Interviewer: The target is a soluble adenylyl cyclase-like protein from Sphingobacteriaceae, possibly just one domain: MNQTFTKQVIAYLTNRKRELEETILHIDNTIAFLSASSIKPLSASLSSDNEVQQVRDDKRKTKAKLKQENTFSSKFKLDKKIAYVLTKIGNGFKDDIVAELHALQPELDIHKLEKFIAVRLSYLLKIGAIQGRKILRRYEYSLFE

The starting design is a 70-residue minibinder: SEELRREAERMLKAAFRAVFSDMAEFLSEEDLDEYVELMKSMTLEEFRELFSQFDGEEYEIFYNLFRLLN

This is the structural model for those sequences.
Amino acid sequence: MNQTFTKQVIAYLTNRKRELEETILHIDNTIAFLSASSIKPLSASLSSDNEVQQVRDDKRKTKAKLKQENTFSSKFKLDKKIAYVLTKIGNGFKDDIVAELHALQPELDIHKLEKFIAVRLSYLLKIGAIQGRKILRRYEYSLFE
Amino acid sequence: SEELRREAERMLKAAFRAVFSDMAEFLSEEDLDEYVELMKSMTLEEFRELFSQFDGEEYEIFYNLFRLLN
């Protein structure tokens, strides 16, 4: 059992919850004040955003495909590291990608790296940044050509 | 409620930070926003597949947060 992990998360979330309760109280007081006064410069935010759909929620680079990467640097963002590995091996399962990255950065905890890569690959596949072919219960990943 | 959803999202970011604390260079605020959206878009089966490799305590925390968001 990793009690330290659980205690760290609980402590952080408890403190964060307290901070949010204070923020909610401030927001409630502000709403009450504005409702009583009927003073609100509302038009400044509404009139400037008549094309909300183009700006809303889609902050990710939807369909921005990972580009081939022929060189490796330990300072690369994770996506560039994954792109390097997929350029090198062509295609691979999660475990293949983890093994390659761990060989390049053996100082990293391989079990944490595996979890991190799993989450990132799932995201990249979901947004269409990489390809995946499901074989049984696993995905084989590759870059787009 | 919108406030509860926002807090669940912050809790999820905190859970990711705690699990990956020694890999902070891989975990920008933008990455955390992306992972929140991933969690909100998953089916339960997709969640189980992705998180089955986490140990039991980590899995339970992510599962509870997944349920709060979905």

How does it sit?

Designer: Every structure and outcome here is computed, and none is measured. The binder lays hydrophobic side chains along the target helix spanning Lys112 to Lys126, while its acidic residues pair with lysines and arginine there. Its first and fourth helices also meet the target's Phe5 and Val9.

Interviewer: In the binder, Val19 grazes the target's Phe5 and Lys112, while Glu34 contacts Arg60, Arg120 and Tyr123. How does V19I+E34D affect the favourability of binding?

Designer: It goes up in the prediction, making this the running best. The pose shifts, and Ile19 meets the target's Phe33. The shorter Asp34 leaves Arg60 but keeps a salt bridge to Arg120 and a hydrogen bond to Tyr123. The fit may be snugger, though neither mutation can be credited separately.

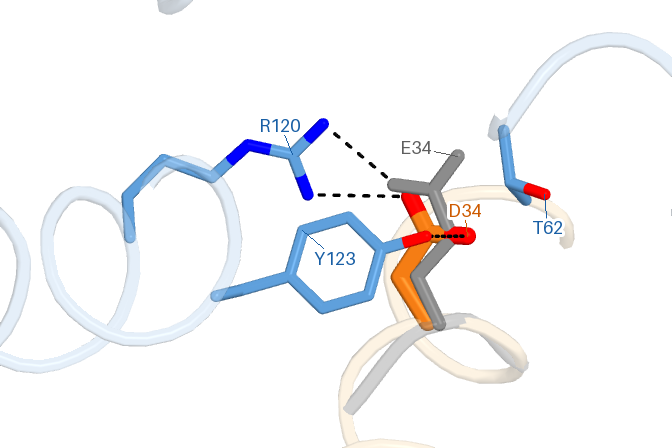
E34D near the target's Thr62, Arg120 and Tyr123, with the old side chain gray, the new one orange and target residues blue. Throughout, dashed lines are the polar contacts of just the one model drawn; a bond that most other predictions lack is treated as absent in the text.

Interviewer: Binder Glu25 has no steady contact, and Leu50 rests on the target's Ala118, Val119 and Ser122. Would you expect E25M+L50Q to loosen the hold?

Designer: Yes, the predicted hold loosens greatly. Met25 only skims the target, and Gln50 hydrogen-bonds to Ser122 but leaves Ala118 and Val119. A polar amide probably suits that hydrophobic patch poorly.

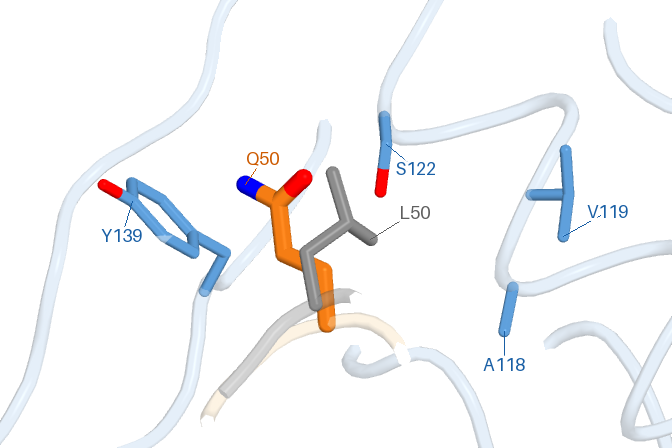
L50Q with the target's Ala118, Val119, Ser122 and Tyr139.

Interviewer: Binder Glu7 brushes the target's Leu42, and Ile19 lies against Phe33. How should E7F+I19Y rank?

Designer: Far below the running best in predicted binding. Phe7 reaches Arg16 and Leu20, and Tyr19 reaches Phe5 and Lys115, but the binder's Phe20 and Asp22 stop packing against Lys112. The added rings may push the binder out of position.

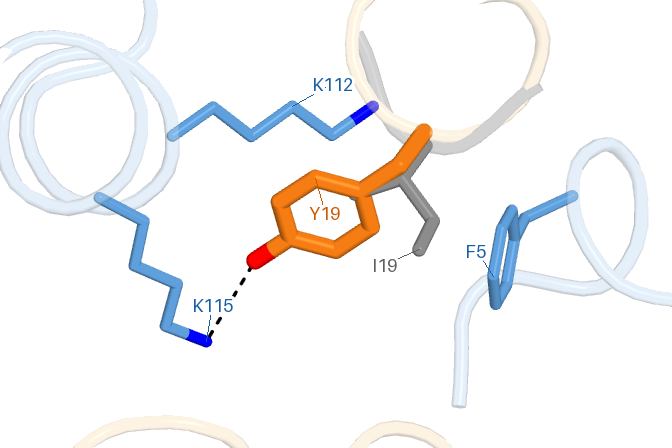
I19Y with the target's Phe5, Lys112 and Lys115.

Interviewer: Binder Glu37 is just within reach of the target's Tyr123, and Leu38 sits against Ser122 and Tyr123. Describe how E37D+L38I binds.

Designer: Much more weakly, the model says. Ile38 keeps the same partners and Asp37 grazes Lys59, so the contacts don't explain it. Both replacements favor helices less, which might matter.

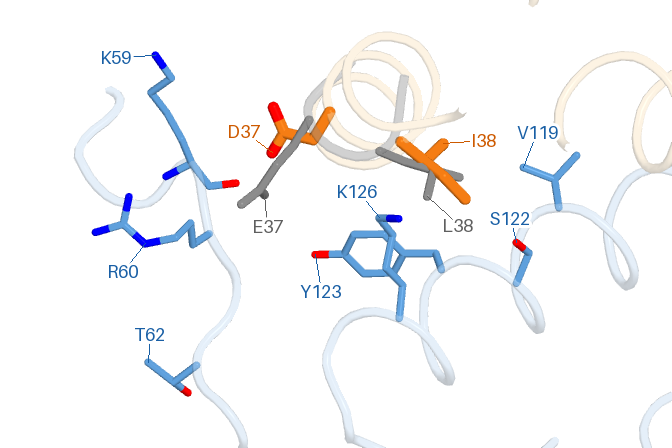
L38I and E37D with target residues including Lys59, Ser122, Tyr123 and Lys126.

Interviewer: Binder Gln53 hydrogen-bonds to the target's Lys94. Is Q53M favourable or unfavourable?

Designer: Favourable, as predicted, and it becomes the running best. Met53 gives up that bond and settles against Glu114, Lys115 and Ala118. The pose shifts, bringing the binder's Met11 onto Tyr12 and Leu13. Methionine's flexible, nonpolar chain probably gains more from covering alanine and the stems of charged residues than the hydrogen bond provides.

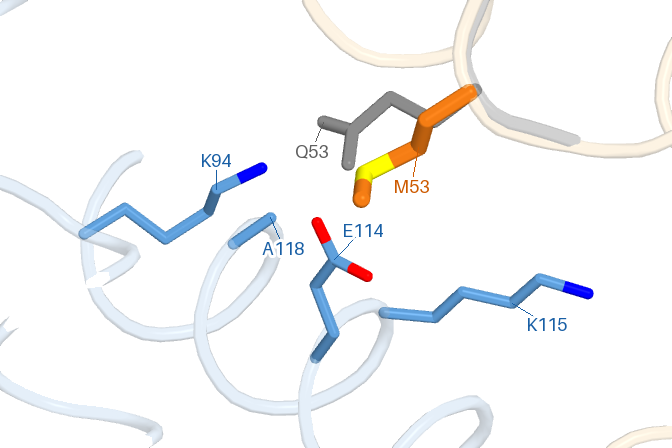
Q53M with the target's Lys94, Glu114, Lys115 and Ala118.

Interviewer: Binder Ala18 touches the target's Phe5, and Asn64 has no regular partner. What does A18I+N64E do to binding?

Designer: Predicted binding weakens, although Ile18 adds Val9 and Glu64 forms a salt bridge with Lys17. Those gains don't account for the decline.

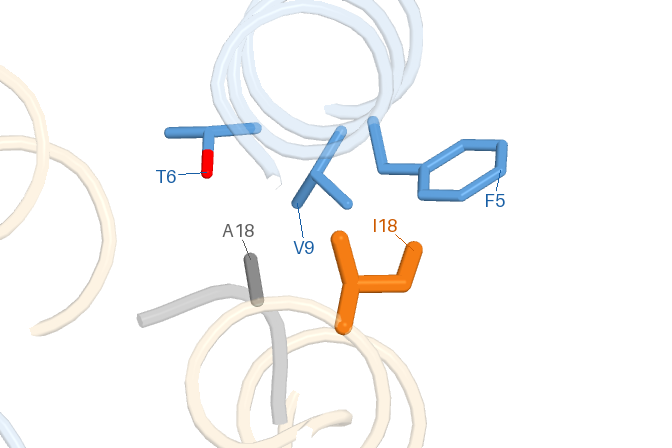
A18I with the target's Phe5, Thr6 and Val9.

Interviewer: Binder Met23 nestles against the target's Lys112, Leu113 and Phe116. Would M23F loosen the hold?

Designer: No, the computed hold is about unchanged, so Met23 stays. The ring adds Leu108, but the binder's Phe26 loses that residue, and Phe20 and Asp22 lose packing against Lys112. It looks like an even trade.

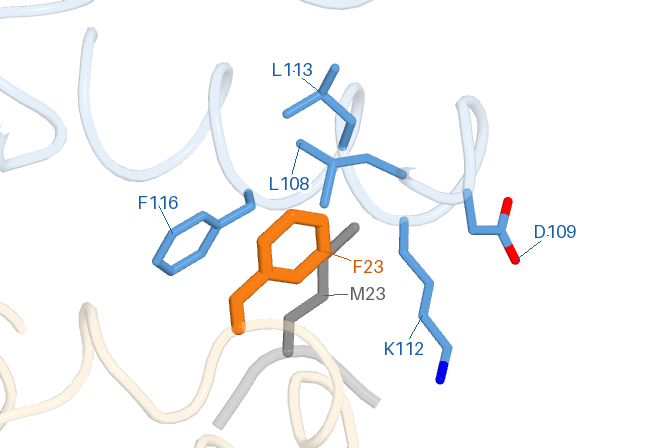
M23F with the target's Leu108, Asp109, Lys112, Leu113 and Phe116.

Interviewer: Met42, in a binder loop, only brushes the target's Lys126. Where does M42P rank?

Designer: Far below the running best in the predictions. Pro42 has no steady contact, and the pose shifts, taking the binder's Met11 and Ala18 off the target's first helix. Proline restricts the backbone, so it may distort the link between the binder's second and third helices.

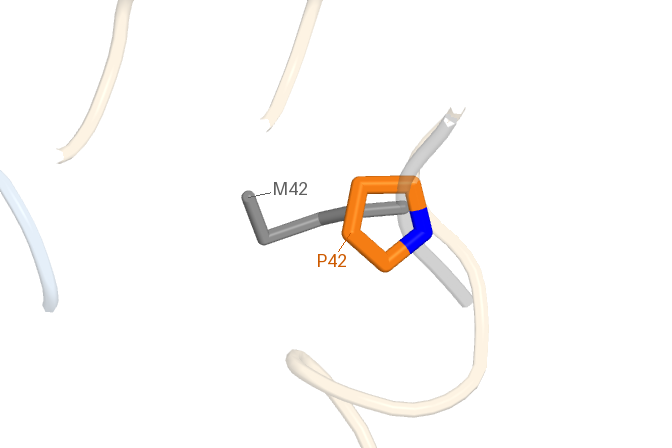
M42P, with no target residue close enough to draw.

Interviewer: Binder Ala18 meets the target's Phe5, and Phe26 lies across Leu78, Leu108 and Phe116. How does A18I+F26D bind?

Designer: About as the running best does, in the model, and it isn't kept. The pose shifts, and neither new residue makes steady contact. Phe26 may be dispensable, though the contacts don't show why losing it costs so little.

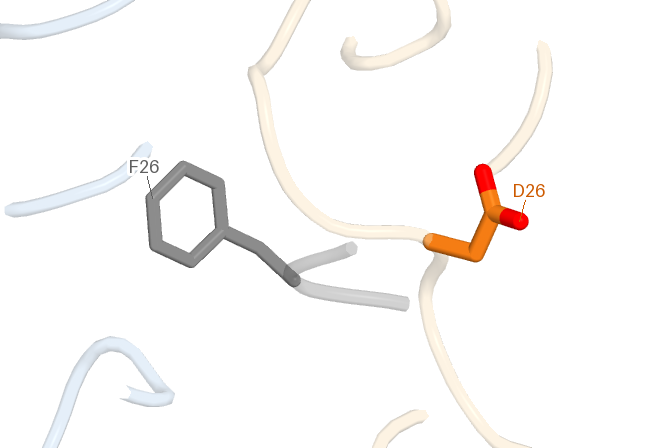
F26D, with no target residue within drawing range.

Interviewer: Binder Ala15 has only a glancing contact with the target's Phe5. Is A15S favourable?

Designer: It looks neutral in the prediction, so Ala15 stays. Ser15 finds no lasting partner, and the pose shifts. Such a marginal contact probably leaves little to lose.

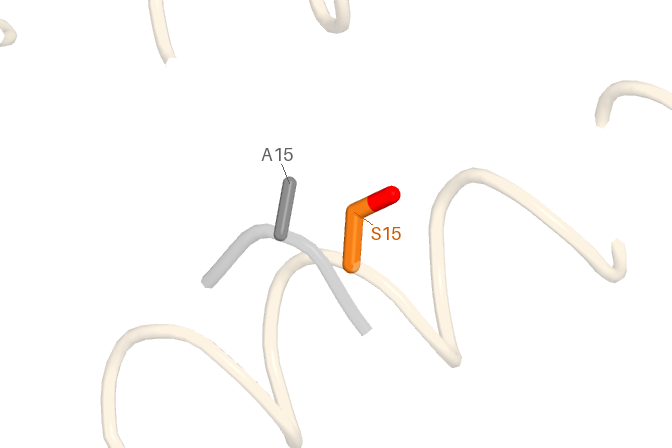
A15S, with no target residue near enough to show.

Interviewer: Binder Glu3 skims the target's Leu20 and Thr23. How is binding affected by E3D?

Designer: Predicted binding is essentially unaffected, and Glu3 stays. Asp3 keeps the charge but makes no steady contact, suggesting this end of the helix contributes little.

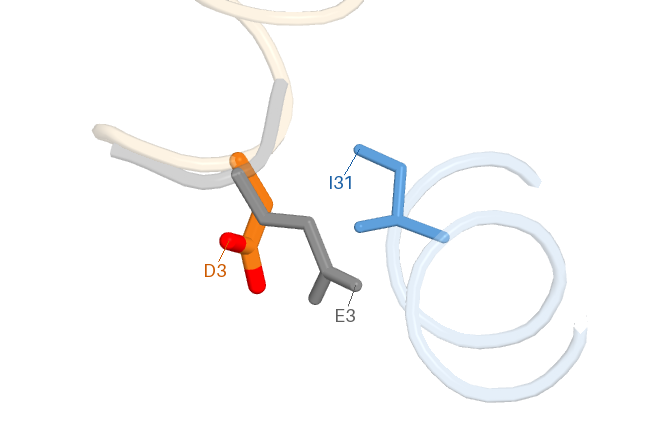
E3D with the target's Ile31.

Interviewer: Binder Met23 touches the target's Lys112, Leu113 and Phe116, while Glu60 has no stable contact. Does M23F+E60N loosen the hold?

Designer: No, the modelled hold is much the same, and neither mutation is kept. Phe23 again adds Leu108, and Asn60 stays unpartnered. Position 23 seems to accept either hydrophobic side chain.

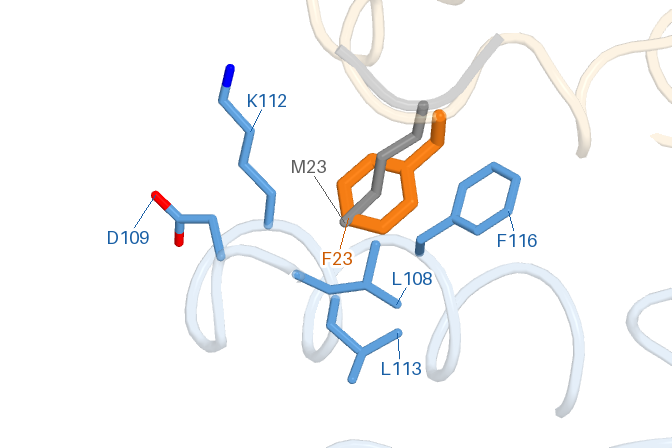
M23F with the target's Leu108, Asp109, Lys112, Leu113 and Phe116.

Interviewer: Binder Phe54 presses against the target's Lys115 and Val119. How would you rank F54W?

Designer: Far below the running best for predicted binding. Trp54 keeps those partners, but the pose shifts, separating the binder's Phe16 from Val119, Phe26 from Leu108 and Leu38 from Lys126. The larger ring probably acts as a wedge.

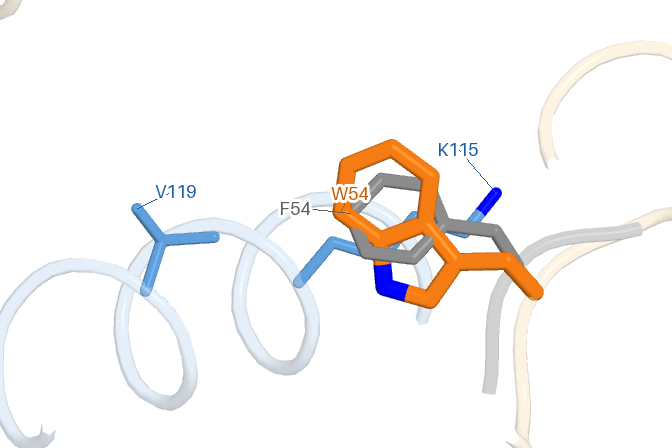
F54W with the target's Lys115 and Val119.

Interviewer: Binder Glu25 now grazes the target's Lys81, Gln105 and Leu108, and Leu50 covers Ala118, Val119 and Ser122. Describe how E25F+L50M binds.

Designer: It is predicted to bind much more weakly. Phe25 meets Leu108, but Met50 retains only Ser122. Methionine is hydrophobic too, so leucine's branched shape may matter, although position 25 could share the blame.

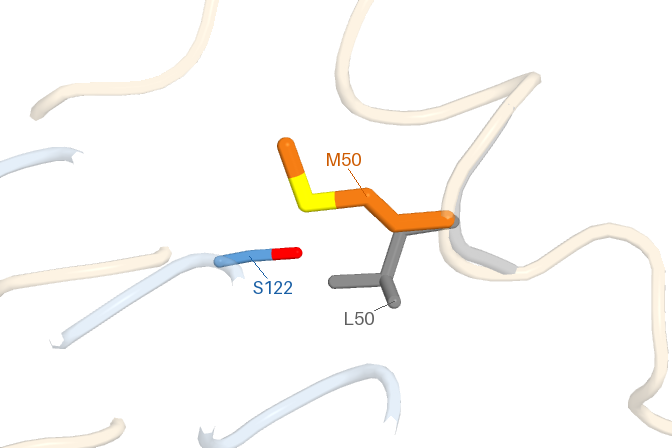
L50M with the target's Ser122.

Interviewer: Binder Leu27 leans on the target's Phe116, with Leu50 on that same patch around Val119. Is L27G+L50Y favourable?

Designer: Strongly unfavourable, by prediction. Gly27 hardly reaches Phe116, and Tyr50 keeps only Ser122. Every replacement for Leu50 so far loses Ala118 and Val119, which points to a close fit, though each comes with another mutation.

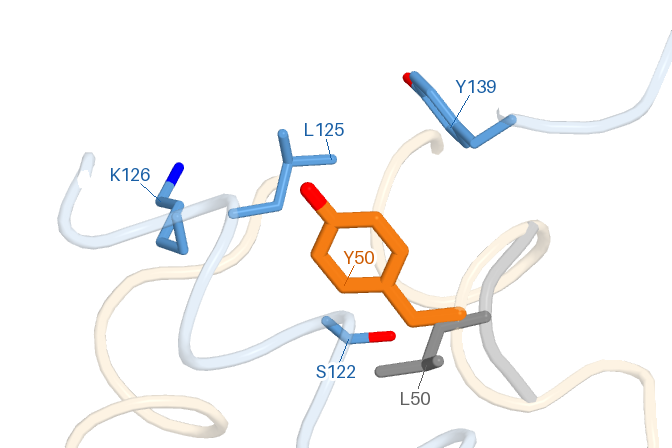
L50Y with the target's Ser122, Leu125, Lys126 and Tyr139.

Interviewer: Binder Glu46 forms a salt bridge with the target's Lys126. What does E46L do to binding?

Designer: Computed binding falls sharply. Leu46 finds no steady partner, and the binder's Leu38 slips off Ser122 and Lys126. The charge pair probably anchors this edge of the interface.

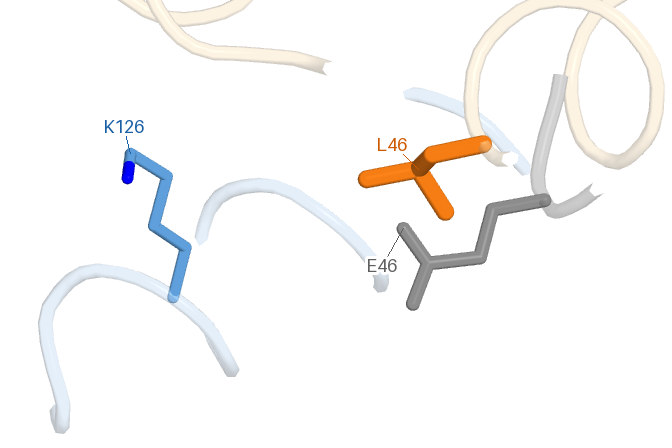
E46L with the target's Lys126.

Interviewer: Binder Phe20 lies against the target's Lys112, Lys115 and Phe116. Would F20W loosen the hold?

Designer: No, the expected hold barely changes, so Phe20 stays. Trp20 hydrogen-bonds to the backbone of Lys112 and reaches Val119, while the binder's Phe16 loses Val119. The gains and losses seem to cancel.

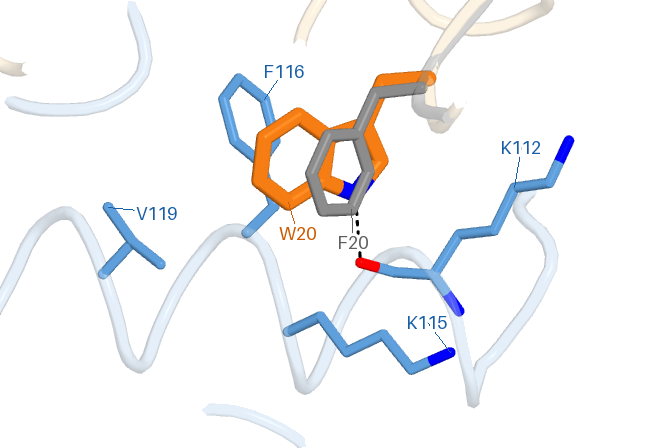
F20W with the target's Lys112, Lys115, Phe116 and Val119.

Interviewer: Which design is best overall?

Designer: The one carrying V19I+E34D+Q53M, which ranks far above the start and has a confidently predicted interface: SEELRREAERMLKAAFRAIFSDMAEFLSEEDLDDYVELMKSMTLEEFRELFSMFDGEEYEIFYNLFRLLN

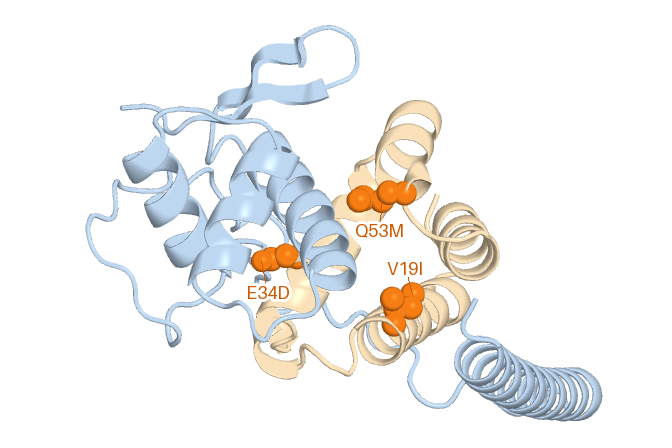
The final complex, with the target pale blue, the binder pale orange and side chains that differ from the start as orange spheres.

Interviewer: What does this target want from a binder?

Designer: The predictions favor close hydrophobic cover along its helix from Lys112 to Lys126. That means the binder's Leu50 over Ala118 and Val119, Met53 beside Lys115 and Ala118, Phe54 on Lys115 and Val119, and probably Leu38 against Ser122 and Tyr123. Near the target's Phe116, binder position 20 accepts phenylalanine or tryptophan, and position 23 methionine or phenylalanine.

They also favor acidic partners for the target's positive charges, most clearly the binder's Glu46 for Lys126. The best design also pairs Asp31 and Asp34 with Arg120, Asp22 with Lys112 and Glu58 with Lys115.

They argue against tryptophan at binder position 54, proline at 42, leucine at 46 and, less certainly, replacing Leu50 or adding rings at 7 and 19 together. New contacts seem to help only when the surrounding fit survives.